# Side-chain changes in a nanobody against nuclear transport factor 2B-like

A surface that mixes nonpolar and charged side chains poses a double problem: a binder must shield the former from water without leaving the latter buried and unpaired. The site examined here, on nuclear transport factor 2B-like from Rhodamnia argentea, was of this kind, with leucines and phenylalanines lying near acidic residues and an arginine.

Target sequence: MTTIDGEIMDVHAVAKQFVENFYRTFDANIVDLANLYEEDALLILDGRRIQGKEGILAELTSLPFEQCEHHIATISCLRLGWLLVCVHGDIRLDGKEDALPFTQTFSLTPAPQGSFYIAVDVFLMNDHW

Starting nanobody: QVQLVESGGGLVQAGGSLRLSCAASGFTVSSYSMRWYRQAPGKEREWVAAIDRKGGLTYYADSVKGRFTISRDNAKNTVYLQMNSLKPEDTAVYYCNVQKYLRFLLGIDYWGQGTQVTVSA

This is the structural model for those sequences.
């Protein structure tokens, strides 16, 4: 029996695909994240609030590293009409051995072709020093 | 020691233009993202424009996009804000800013003393 050109998508699989695309893009070229954010998106970056896609890109491109590698440990998600995705992982900057643990939460809204826009992005660095 | 000195403010009629300058010392402007902020009386300081450190990519708040242009002259260690089609709503003290990071996500903001821009109807 064929569903009507639709496929029942596992919410976790959708979240995983989004997360993998986000961090692959981030680690390759931050400016390409522009297409993932809503025009009026909100970024909370370790407590700092940045409103609007332009301001978000300005902030992310100002970060003090040349190369970045995200390692994702867990992805949790919940669908409430929108998609809430919570990521735990660590970041290695500029090839340094010390990995920095982080938590990042996305509130996603539907976009064309089954993708999502970021409405809210909350990033928290776990500082254990 | 880091210093930022803004200049070029003044009184201008609506529709006019001004060019603000931010002379920097104690660091090289091309090595950091440089930013302009403004603060109108009774309001919070708000971001206006940024120029990134390496590629010279520029970013603008929606309220000024298309009217303002941020640029930098590396030889003079100076950042500019060209403001065209000025509106009374642009009246504010304009501040130049640089954030220097001590470590990832831990930075210190440096500000100039600001320059007053007043746009009359």
């Amino acid at each position: 029996m064929t569903t009507i050109d639709g496929e029942i998508m596992d919410v976790h699989a959708v979240a995983k695909q989004f997360v993998e695309n986000f961090y692959r893009t981030f680690d390759a070229n931050i400016v390409d994240l522009a297409n993932l954010y809503e025009e009026d998106a909100l970024l909370i970056l370790d407590g700092r609030r940045i409103q609007g896609k332009e301001g978000i890109l300005a902030e992310l491109t100002s970060l003090p590293f040349e190369q970045c590698e995200h390692h994702i440990a867990t992805i949790s998600c919940l669908r409430l009409g929108w998609l809430l995705v919570c990521v735990h992982g660590d970041i290695r900057l500029d090839g340094k051995e010390d990995a920095l643990p982080f938590t990042q939460t996305f509130s996603l809204t539907p976009a064309p072709q089954g993708s999502f826009y970021i409405a809210v992005d909350v990033f928290l660095m776990n500082d254990h020093w | 020691q880091v210093q930022l000195v803004e200049s070029g403010g003044g009184l201008v009629q609506a529709g006019g233009s001004l060019r603000l300058s931010c002379a920097a010392s104690g660091f090289t402007v091309s090595s950091y993202s440089m930013r302009w902020y403004r603060q109108a009386p009774g309001k919070e300081r708000e971001w206006v424009a940024a120029i990134d450190r390496k590629g010279g990519l520029t970013y603008y708040a929606d309220s000024v996009k298309g009217r303002f242009t941020i640029s930098r002259d590396n030889a003079k260690n100076t950042v500019y804000l060209q403001m065209n089609s000025l509106k009374p709503e642009d009246t504010a003290v304009y501040y130049c800013n640089v954030q220097k990071y001590l470590r990832f996500l831990l930075g210190i903001d440096y500000w100039g003393q600001g320059t007053q821009v007043t746009v009359s109807a």

All structures and outcomes below came from prediction, and none from measurement. Residues were numbered sequentially along each chain, without an antibody numbering scheme. Each round altered the binding loops (CDRs) of the working design, the best nanobody found up to that point.

## Round 1: Arg103→Gln and Leu105→Asn

In CDR3, Arg103 formed a salt bridge with target Asp127 and lay against Trp129, while the binder's Leu105 contacted target Leu45, Asp46, Phe123 and Met125. Changing them to glutamine and asparagine greatly weakened predicted binding. No reliable complex emerged, and the starting design was kept. A polar amide may have suited the leucine's largely nonpolar surroundings poorly, although neither change was tested alone.

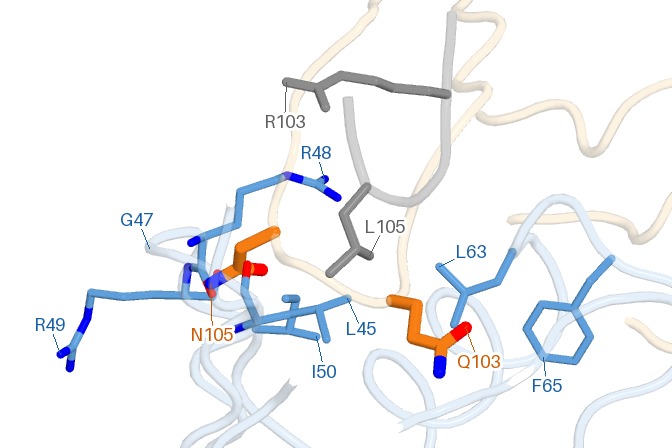
Leu105→Asn and Arg103→Gln are overlaid on the earlier pose, with old side chains gray, new ones orange and target residues, including Leu45, Arg48 and Leu63, blue. Only one of the repeated predictions is pictured each time, with dashes for its possible hydrogen bonds; the text follows the consensus of the predictions, so the two can differ.

## Round 2: Arg53→Tyr and Leu105→Lys

Arg53 in CDR2 hydrogen-bonded to the backbone of target Leu63 and Phe65 and paired with Glu66. It became tyrosine, while Leu105, against the target's strands, became lysine. The computed verdict was sharply reduced binding, with no dependable pose, and both changes were dropped. Either losing a salt bridge or placing a charge among nonpolar groups could have been responsible.

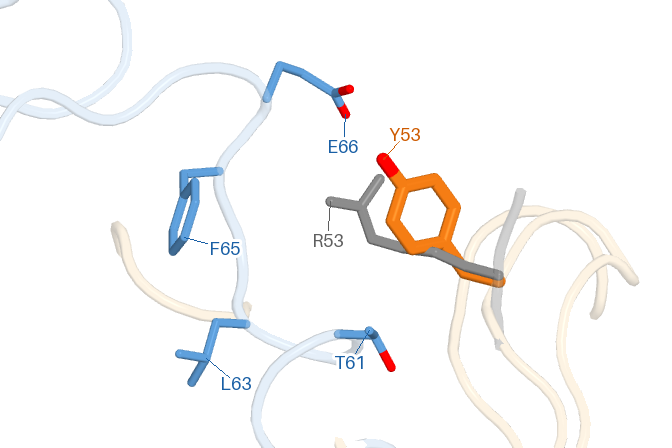
Arg53→Tyr is overlaid on the earlier pose beside target Thr61, Leu63, Phe65 and Glu66.

## Round 3: Gly107→Tyr

Gly107 in CDR3 had no persistent contact with the target. The effect of tyrosine here was to raise predicted affinity, and it entered the working design. Tyr107 rested against target Arg48 and hydrogen-bonded to it, while the binder's Arg103 lost its salt bridge to target Asp127. The ring probably helped by reaching a surface that glycine could not.

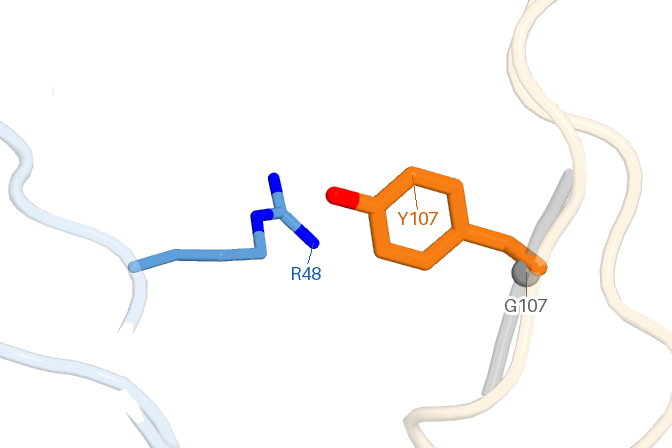
Gly107→Tyr is shown with target Arg48.

## Round 4: Arg53→Leu and Tyr101→Gly

Arg53 engaged the target loop at Leu63, Phe65 and Glu66, and Tyr101 of CDR3 lay against target Pro64. When they became leucine and glycine, predicted binding went down steeply. The variant could not be placed reliably and was set aside. Leucine offers no side-chain hydrogen bonds and glycine no ring, so both may have loosened the hold on the same loop.

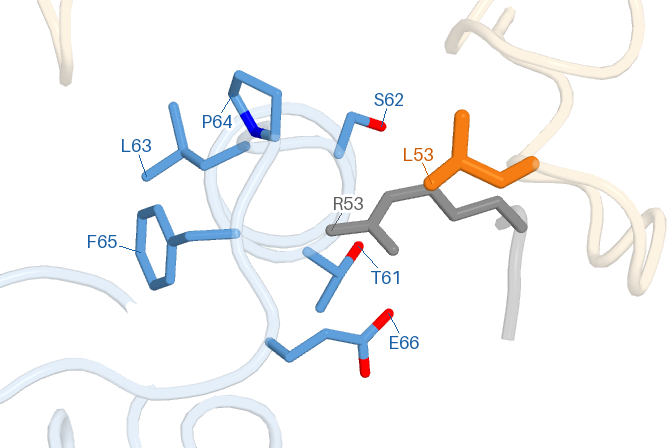
Arg53→Leu is shown with target residues Thr61 to Glu66.

## Round 5: Leu102→Pro

Leu102 in CDR3 made no lasting contact with the target. Predicted binding after its change to proline was weaker, so leucine stayed. Proline likewise found no partner, and the contacts did not explain the loss. Its constrained backbone may have disturbed the shape of CDR3.

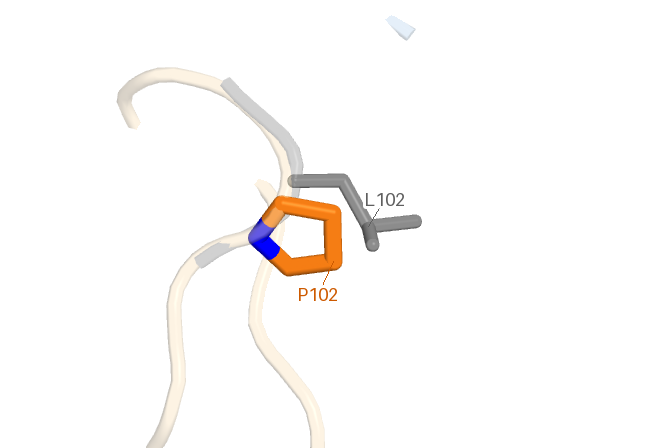
Leu102→Pro is shown with no target residue near enough to draw.

## Round 6: Phe104→Thr and Leu105→Gln

Phe104 in CDR3 sat among target Leu63, Pro64, Phe65, Leu93, Leu100 and Met125, sharing the methionine with its neighbour Leu105. Substituting threonine and glutamine severely weakened modelled binding and left no credible complex. Neither was retained. Together they probably removed much of the hydrophobic surface that the binder buried here.

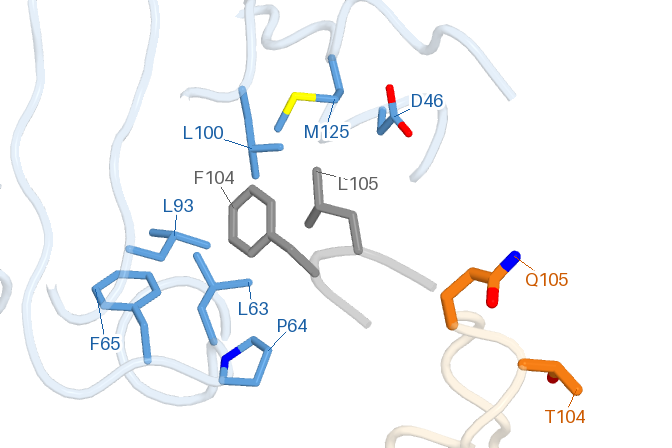
Phe104→Thr and Leu105→Gln are overlaid on the earlier pose near target Asp46, Phe65, Leu93 and Met125.

## Round 7: Asp52→Thr

Asp52 in CDR2 only grazed target Thr61. The verdict on threonine was greatly reduced predicted binding, and aspartate was kept. Thr52 made the same marginal contact, and the binder's Ser33 even gained a hydrogen bond to target Ser62. These contacts did not account for so large a loss.

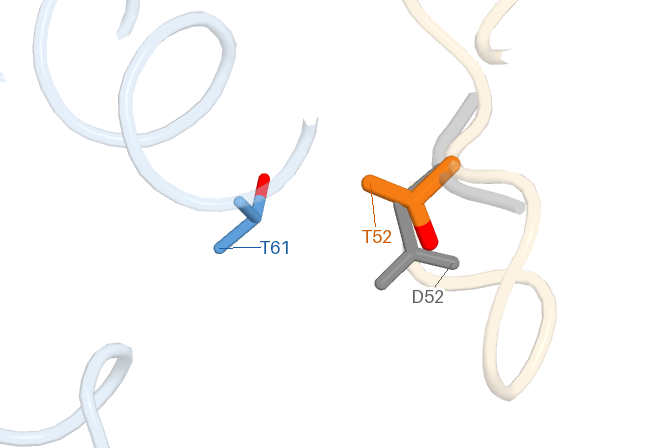
Asp52→Thr is shown with target Thr61.

## Round 8: Thr58→Ile and Arg103→Lys

Thr58 in CDR2 brushed target Glu54, and the binder's Arg103 still leaned on target Trp129. Introducing isoleucine and lysine kept predicted affinity about the same, and the working design stood. Ile58 had no regular partner, Lys103 just reached target His128, and the binder's Leu57 settled against target Thr61. The tryptophan contact therefore seemed dispensable, or was compensated for.

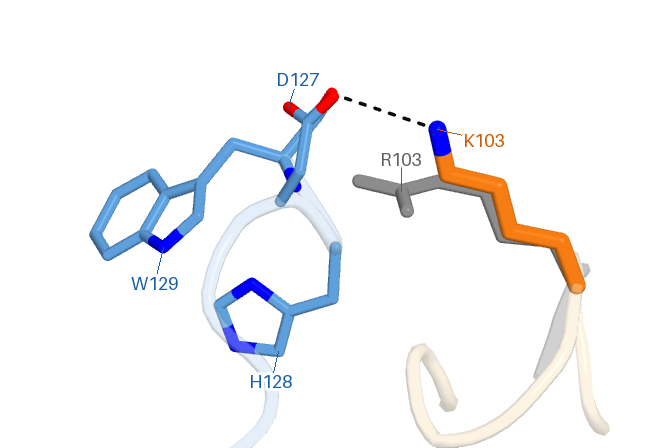
Arg103→Lys is shown with target Asp127, His128 and Trp129.

## Round 9: Arg103→Gly and Tyr107→Leu

Arg103 contacted target Trp129, while the binder's Tyr107 held target Arg48. With glycine and leucine in their places, computed binding fell a long way. No trustworthy pose was found, and the pair was discarded. Leucine could not reproduce the tyrosine's ring or hydroxyl, and glycine may have made CDR3 too flexible.

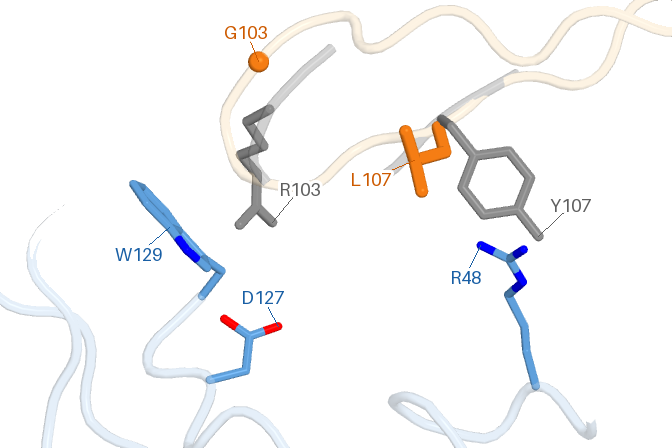
Tyr107→Leu and Arg103→Gly are overlaid on the earlier pose with target Arg48, Asp127 and Trp129.

## Round 10: Tyr101→Asp and Phe104→Tyr

Tyr101 covered target Pro64, and the binder's Phe104 occupied the nonpolar cluster around target Phe65 and Leu93. Predicted binding after their change to aspartate and tyrosine was much weaker, without a convincing complex, and neither was adopted. Burying a hydroxyl in the cluster may have been costly, as may exchanging the ring at position 101 for a charge.

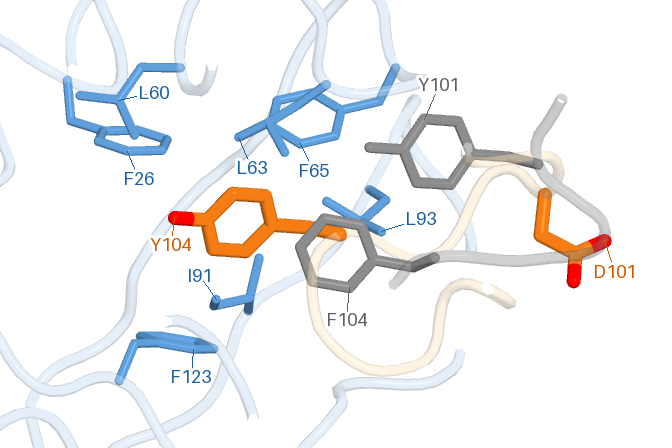
Phe104→Tyr and Tyr101→Asp are shown with target residues including Phe26, Phe65, Ile91 and Phe123.

## Round 11: Asp52→Glu and Tyr101→Gly

Asp52, at the edge of target Thr61, was lengthened to glutamate, and Tyr101, on target Pro64, was cut back to glycine. This weakened predicted binding drastically, leaving the pose unresolved and the working design unaltered. Loss of the ring was a plausible cause, as in round 4, but position 52 had also proved sensitive by itself.

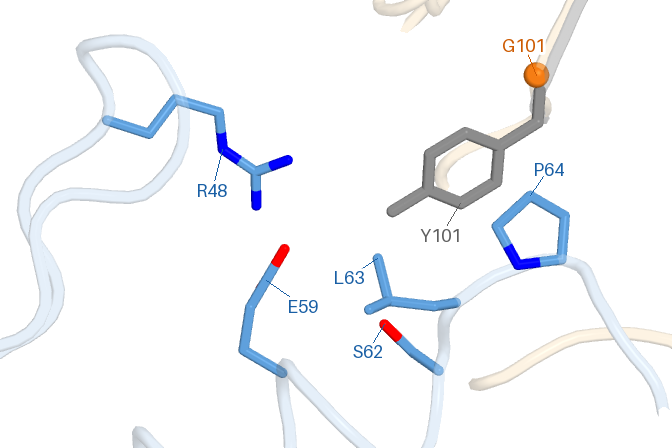
Tyr101→Gly is overlaid on the earlier pose near target Ser62, Leu63 and Pro64.

## Round 12: Gly55→Gln and Gln99→Arg

Gly55 in CDR2 had no stable partner, and Gln99 in CDR3 lightly touched target Arg48 and Glu59. The computed verdict on glutamine and arginine was improved binding, and both were carried forward.

Arg99 formed a salt bridge with target Glu59, despite approaching the like charge of target Arg48, while Gln55 skimmed target Asn29. Elsewhere, the binder's Lys54 gained a hydrogen bond to the backbone of target Phe65, and its Tyr101 and Phe104 reached target Leu63 and Phe123, respectively. Its Arg35 no longer lay close to target Arg48. The new salt bridge offered a likely explanation, but the two changes were not separated.

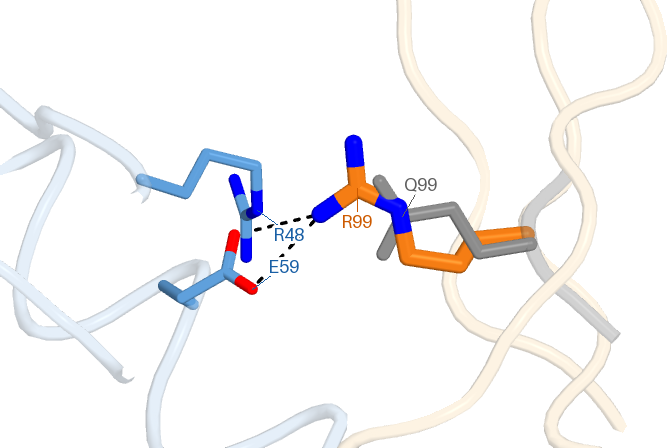
Gln99→Arg is shown with target Arg48 and Glu59.

## Round 13: Lys54→Val and Leu105→Tyr

Lys54 in CDR2 bonded to the backbone of target Phe65, and the binder's Leu105 still met target Leu45, Asp46, Phe123 and Met125. The effect of valine and tyrosine was to lower predicted affinity sharply. The variant had no reliable pose and was abandoned. Valine could not supply the hydrogen bond, and tyrosine may have been too bulky or polar for the leucine's place.

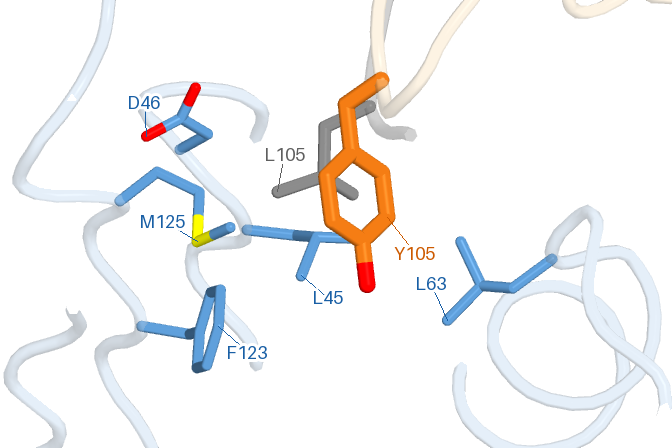
Leu105→Tyr is overlaid on the earlier pose among target Leu45, Asp46, Leu63, Phe123 and Met125.

## Round 14: Tyr101→Trp and Tyr107→Phe

Tyr101 lay on target Leu63 and Pro64, and the binder's Tyr107 both contacted and hydrogen-bonded to target Arg48. When they became tryptophan and phenylalanine, predicted binding stayed roughly level, so the tyrosines remained. Trp101 kept the earlier contacts and added target Ser62, including a hydrogen bond to its backbone. Phe107 stayed against target Arg48 without a hydrogen bond. An aromatic ring appeared sufficient at each position, although a gain could have masked a loss.

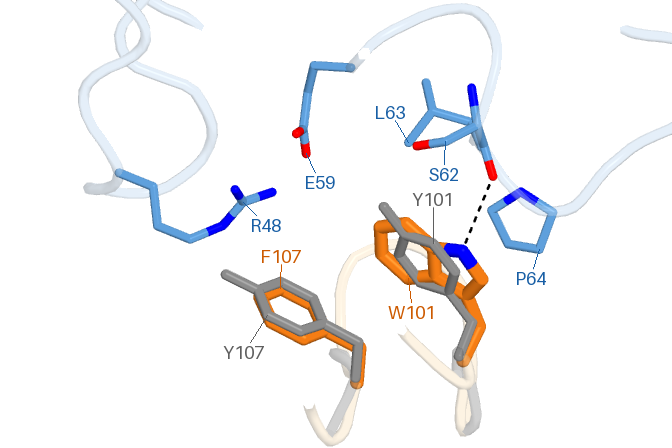
Tyr101→Trp and Tyr107→Phe are shown with target Arg48, Glu59, Ser62, Leu63 and Pro64.

## Round 15: Arg53→Thr and Tyr59→Val

Arg53 bound target Glu66 and the nearby backbone, while Tyr59 in CDR2 spanned Glu54, Leu57 and Ala58 on a target helix. Modelled binding after their change to threonine and valine was far weaker. No well-defined complex resulted, and both were rejected. The shorter side chains probably fell short of some former partners.

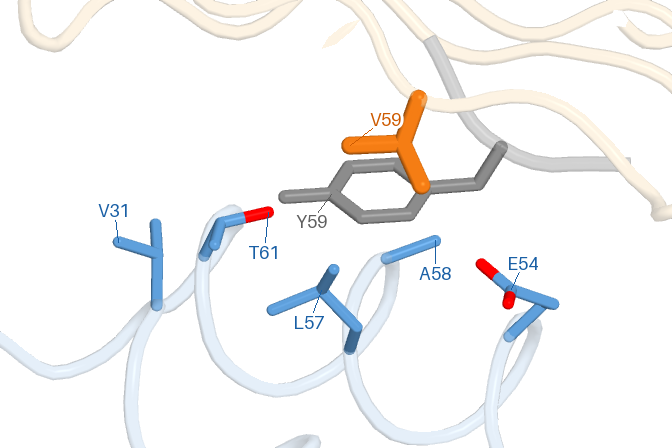
Tyr59→Val is shown with target Val31, Glu54, Leu57, Ala58 and Thr61.

## Round 16: Asp52→Ile and Asp109→Glu

Asp52 still made only glancing contact with target Thr61, and Asp109 in CDR3 had no consistent partner. Isoleucine and glutamate improved predicted binding and joined the working design.

Ile52 nestled against target Ala58 and Thr61, whereas Glu109 remained unengaged. The binder's Arg35 gained a hydrogen bond to the backbone of target Ala58, although its Ser33 lost its packing against target Ser62 and its Arg53 lost the backbone bonds to target Leu63 and Phe65. Given the result with threonine, removing the charge at position 52 seemed insufficient, and a larger nonpolar group may have been needed to meet the helix. A contribution from Glu109 could not be excluded.

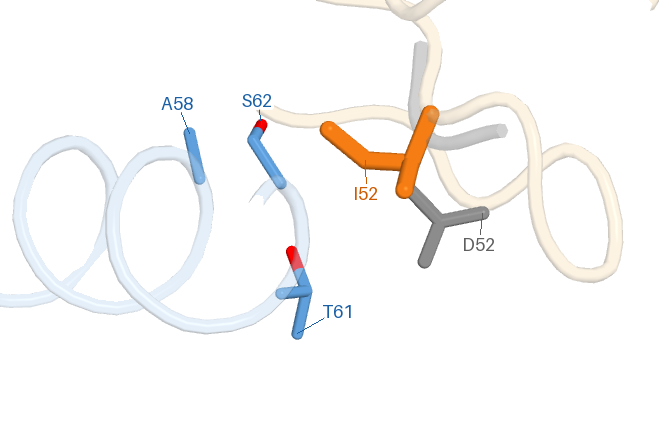
Asp52→Ile is shown with target Ala58, Thr61 and Ser62.

## Round 17: Tyr59→Asn and Phe104→Leu

Tyr59 lay along the target helix, and Phe104 was now surrounded by target Leu63, Phe65, Ile91, Leu93, Leu100, Phe123 and Met125. The verdict on asparagine and leucine was heavily reduced predicted binding, with no secure placement, and neither was kept. Leucine may have underfilled the cluster, but losing the ring at position 59 could equally have explained the result.

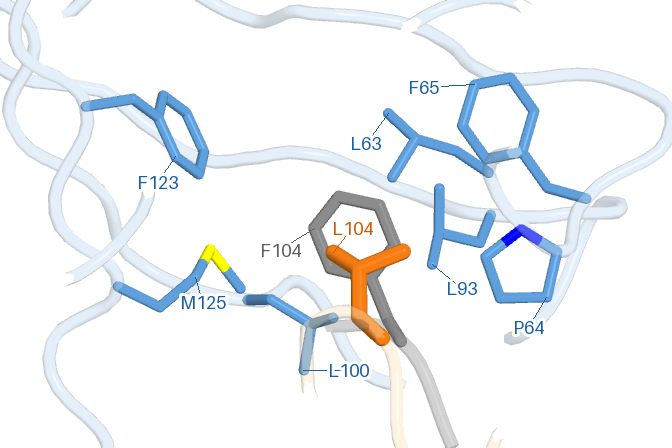
Phe104→Leu is shown among target residues including Phe65, Leu93, Leu100 and Phe123.

## Round 18: Tyr59→Val

Tyr59, against target Glu54, Leu57 and Ala58, was now changed to valine alone. The effect was a much lower predicted affinity, and tyrosine was retained. Val59 still met target Glu54 and Ala58 but no longer reached Leu57. The binder's Arg35 and Ile52 lost their contacts with target Ala58, and its Lys54 lost a salt bridge to target Glu66. New contacts of binder Leu57 with target Thr61 and binder Phe104 with target Pro64 did not compensate. The tyrosine thus appeared both to cover the helix and to support neighbouring interactions.

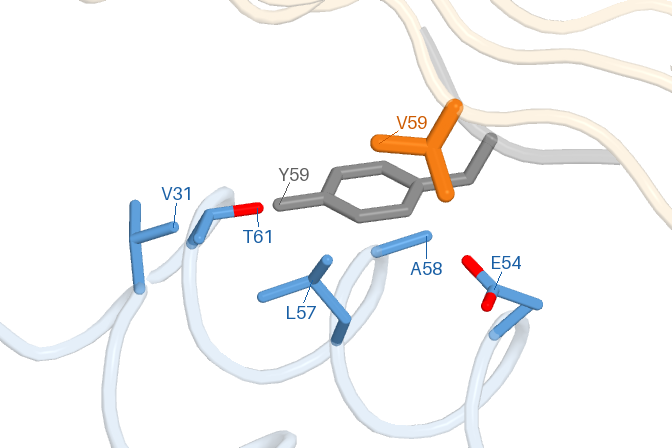
Tyr59→Val is shown beside target Glu54, Leu57 and Ala58, together with Val31 and Thr61.

## The resulting design and the target's preferences

The best design came from round 16 and carried Asp52→Ile, Gly55→Gln, Gln99→Arg, Gly107→Tyr and Asp109→Glu. It was predicted to bind far better than the starting nanobody, through a confidently modelled interface.

Final nanobody: QVQLVESGGGLVQAGGSLRLSCAASGFTVSSYSMRWYRQAPGKEREWVAAIIRKQGLTYYADSVKGRFTISRDNAKNTVYLQMNSLKPEDTAVYYCNVRKYLRFLLYIEYWGQGTQVTVSA

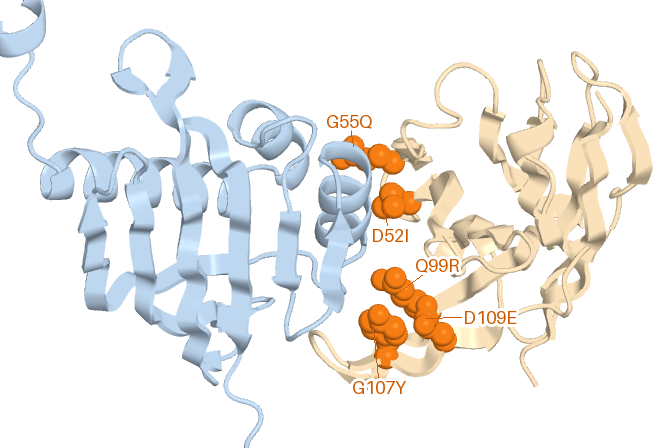
The whole final complex is shown with the target pale blue, the binder pale orange and the side chains that differ from the start as orange spheres.

The predictions favored a hydrophobic centre in CDR3, with Phe104 in the target's nonpolar cluster and Leu105 against its strands. Every variant that replaced either fared much worse, although each carried a second change. They also favored aromatic residues at binder position 101, over target Pro64, and at 107, against target Arg48. Along the target helix, they preferred Tyr59 and, in combination with Glu109, a nonpolar Ile52. Single changes supported Tyr59 and Tyr107 most directly.

Around this centre, the favored design met the target's acids with basic side chains: Arg53 and Lys54 at target Glu66, Arg99 at target Glu59, and framework Lys65 at target Glu54. The binder's Arg35 and Trp47 also contacted the helix but, like Lys65, were never varied. The predictions argued against valine at binder position 59, threonine at 52 and proline at 102. Less directly, they discouraged polar or charged groups at 104 and 105, removal of the rings at 101 and 107, and loss of the positive charges at 53 and 54.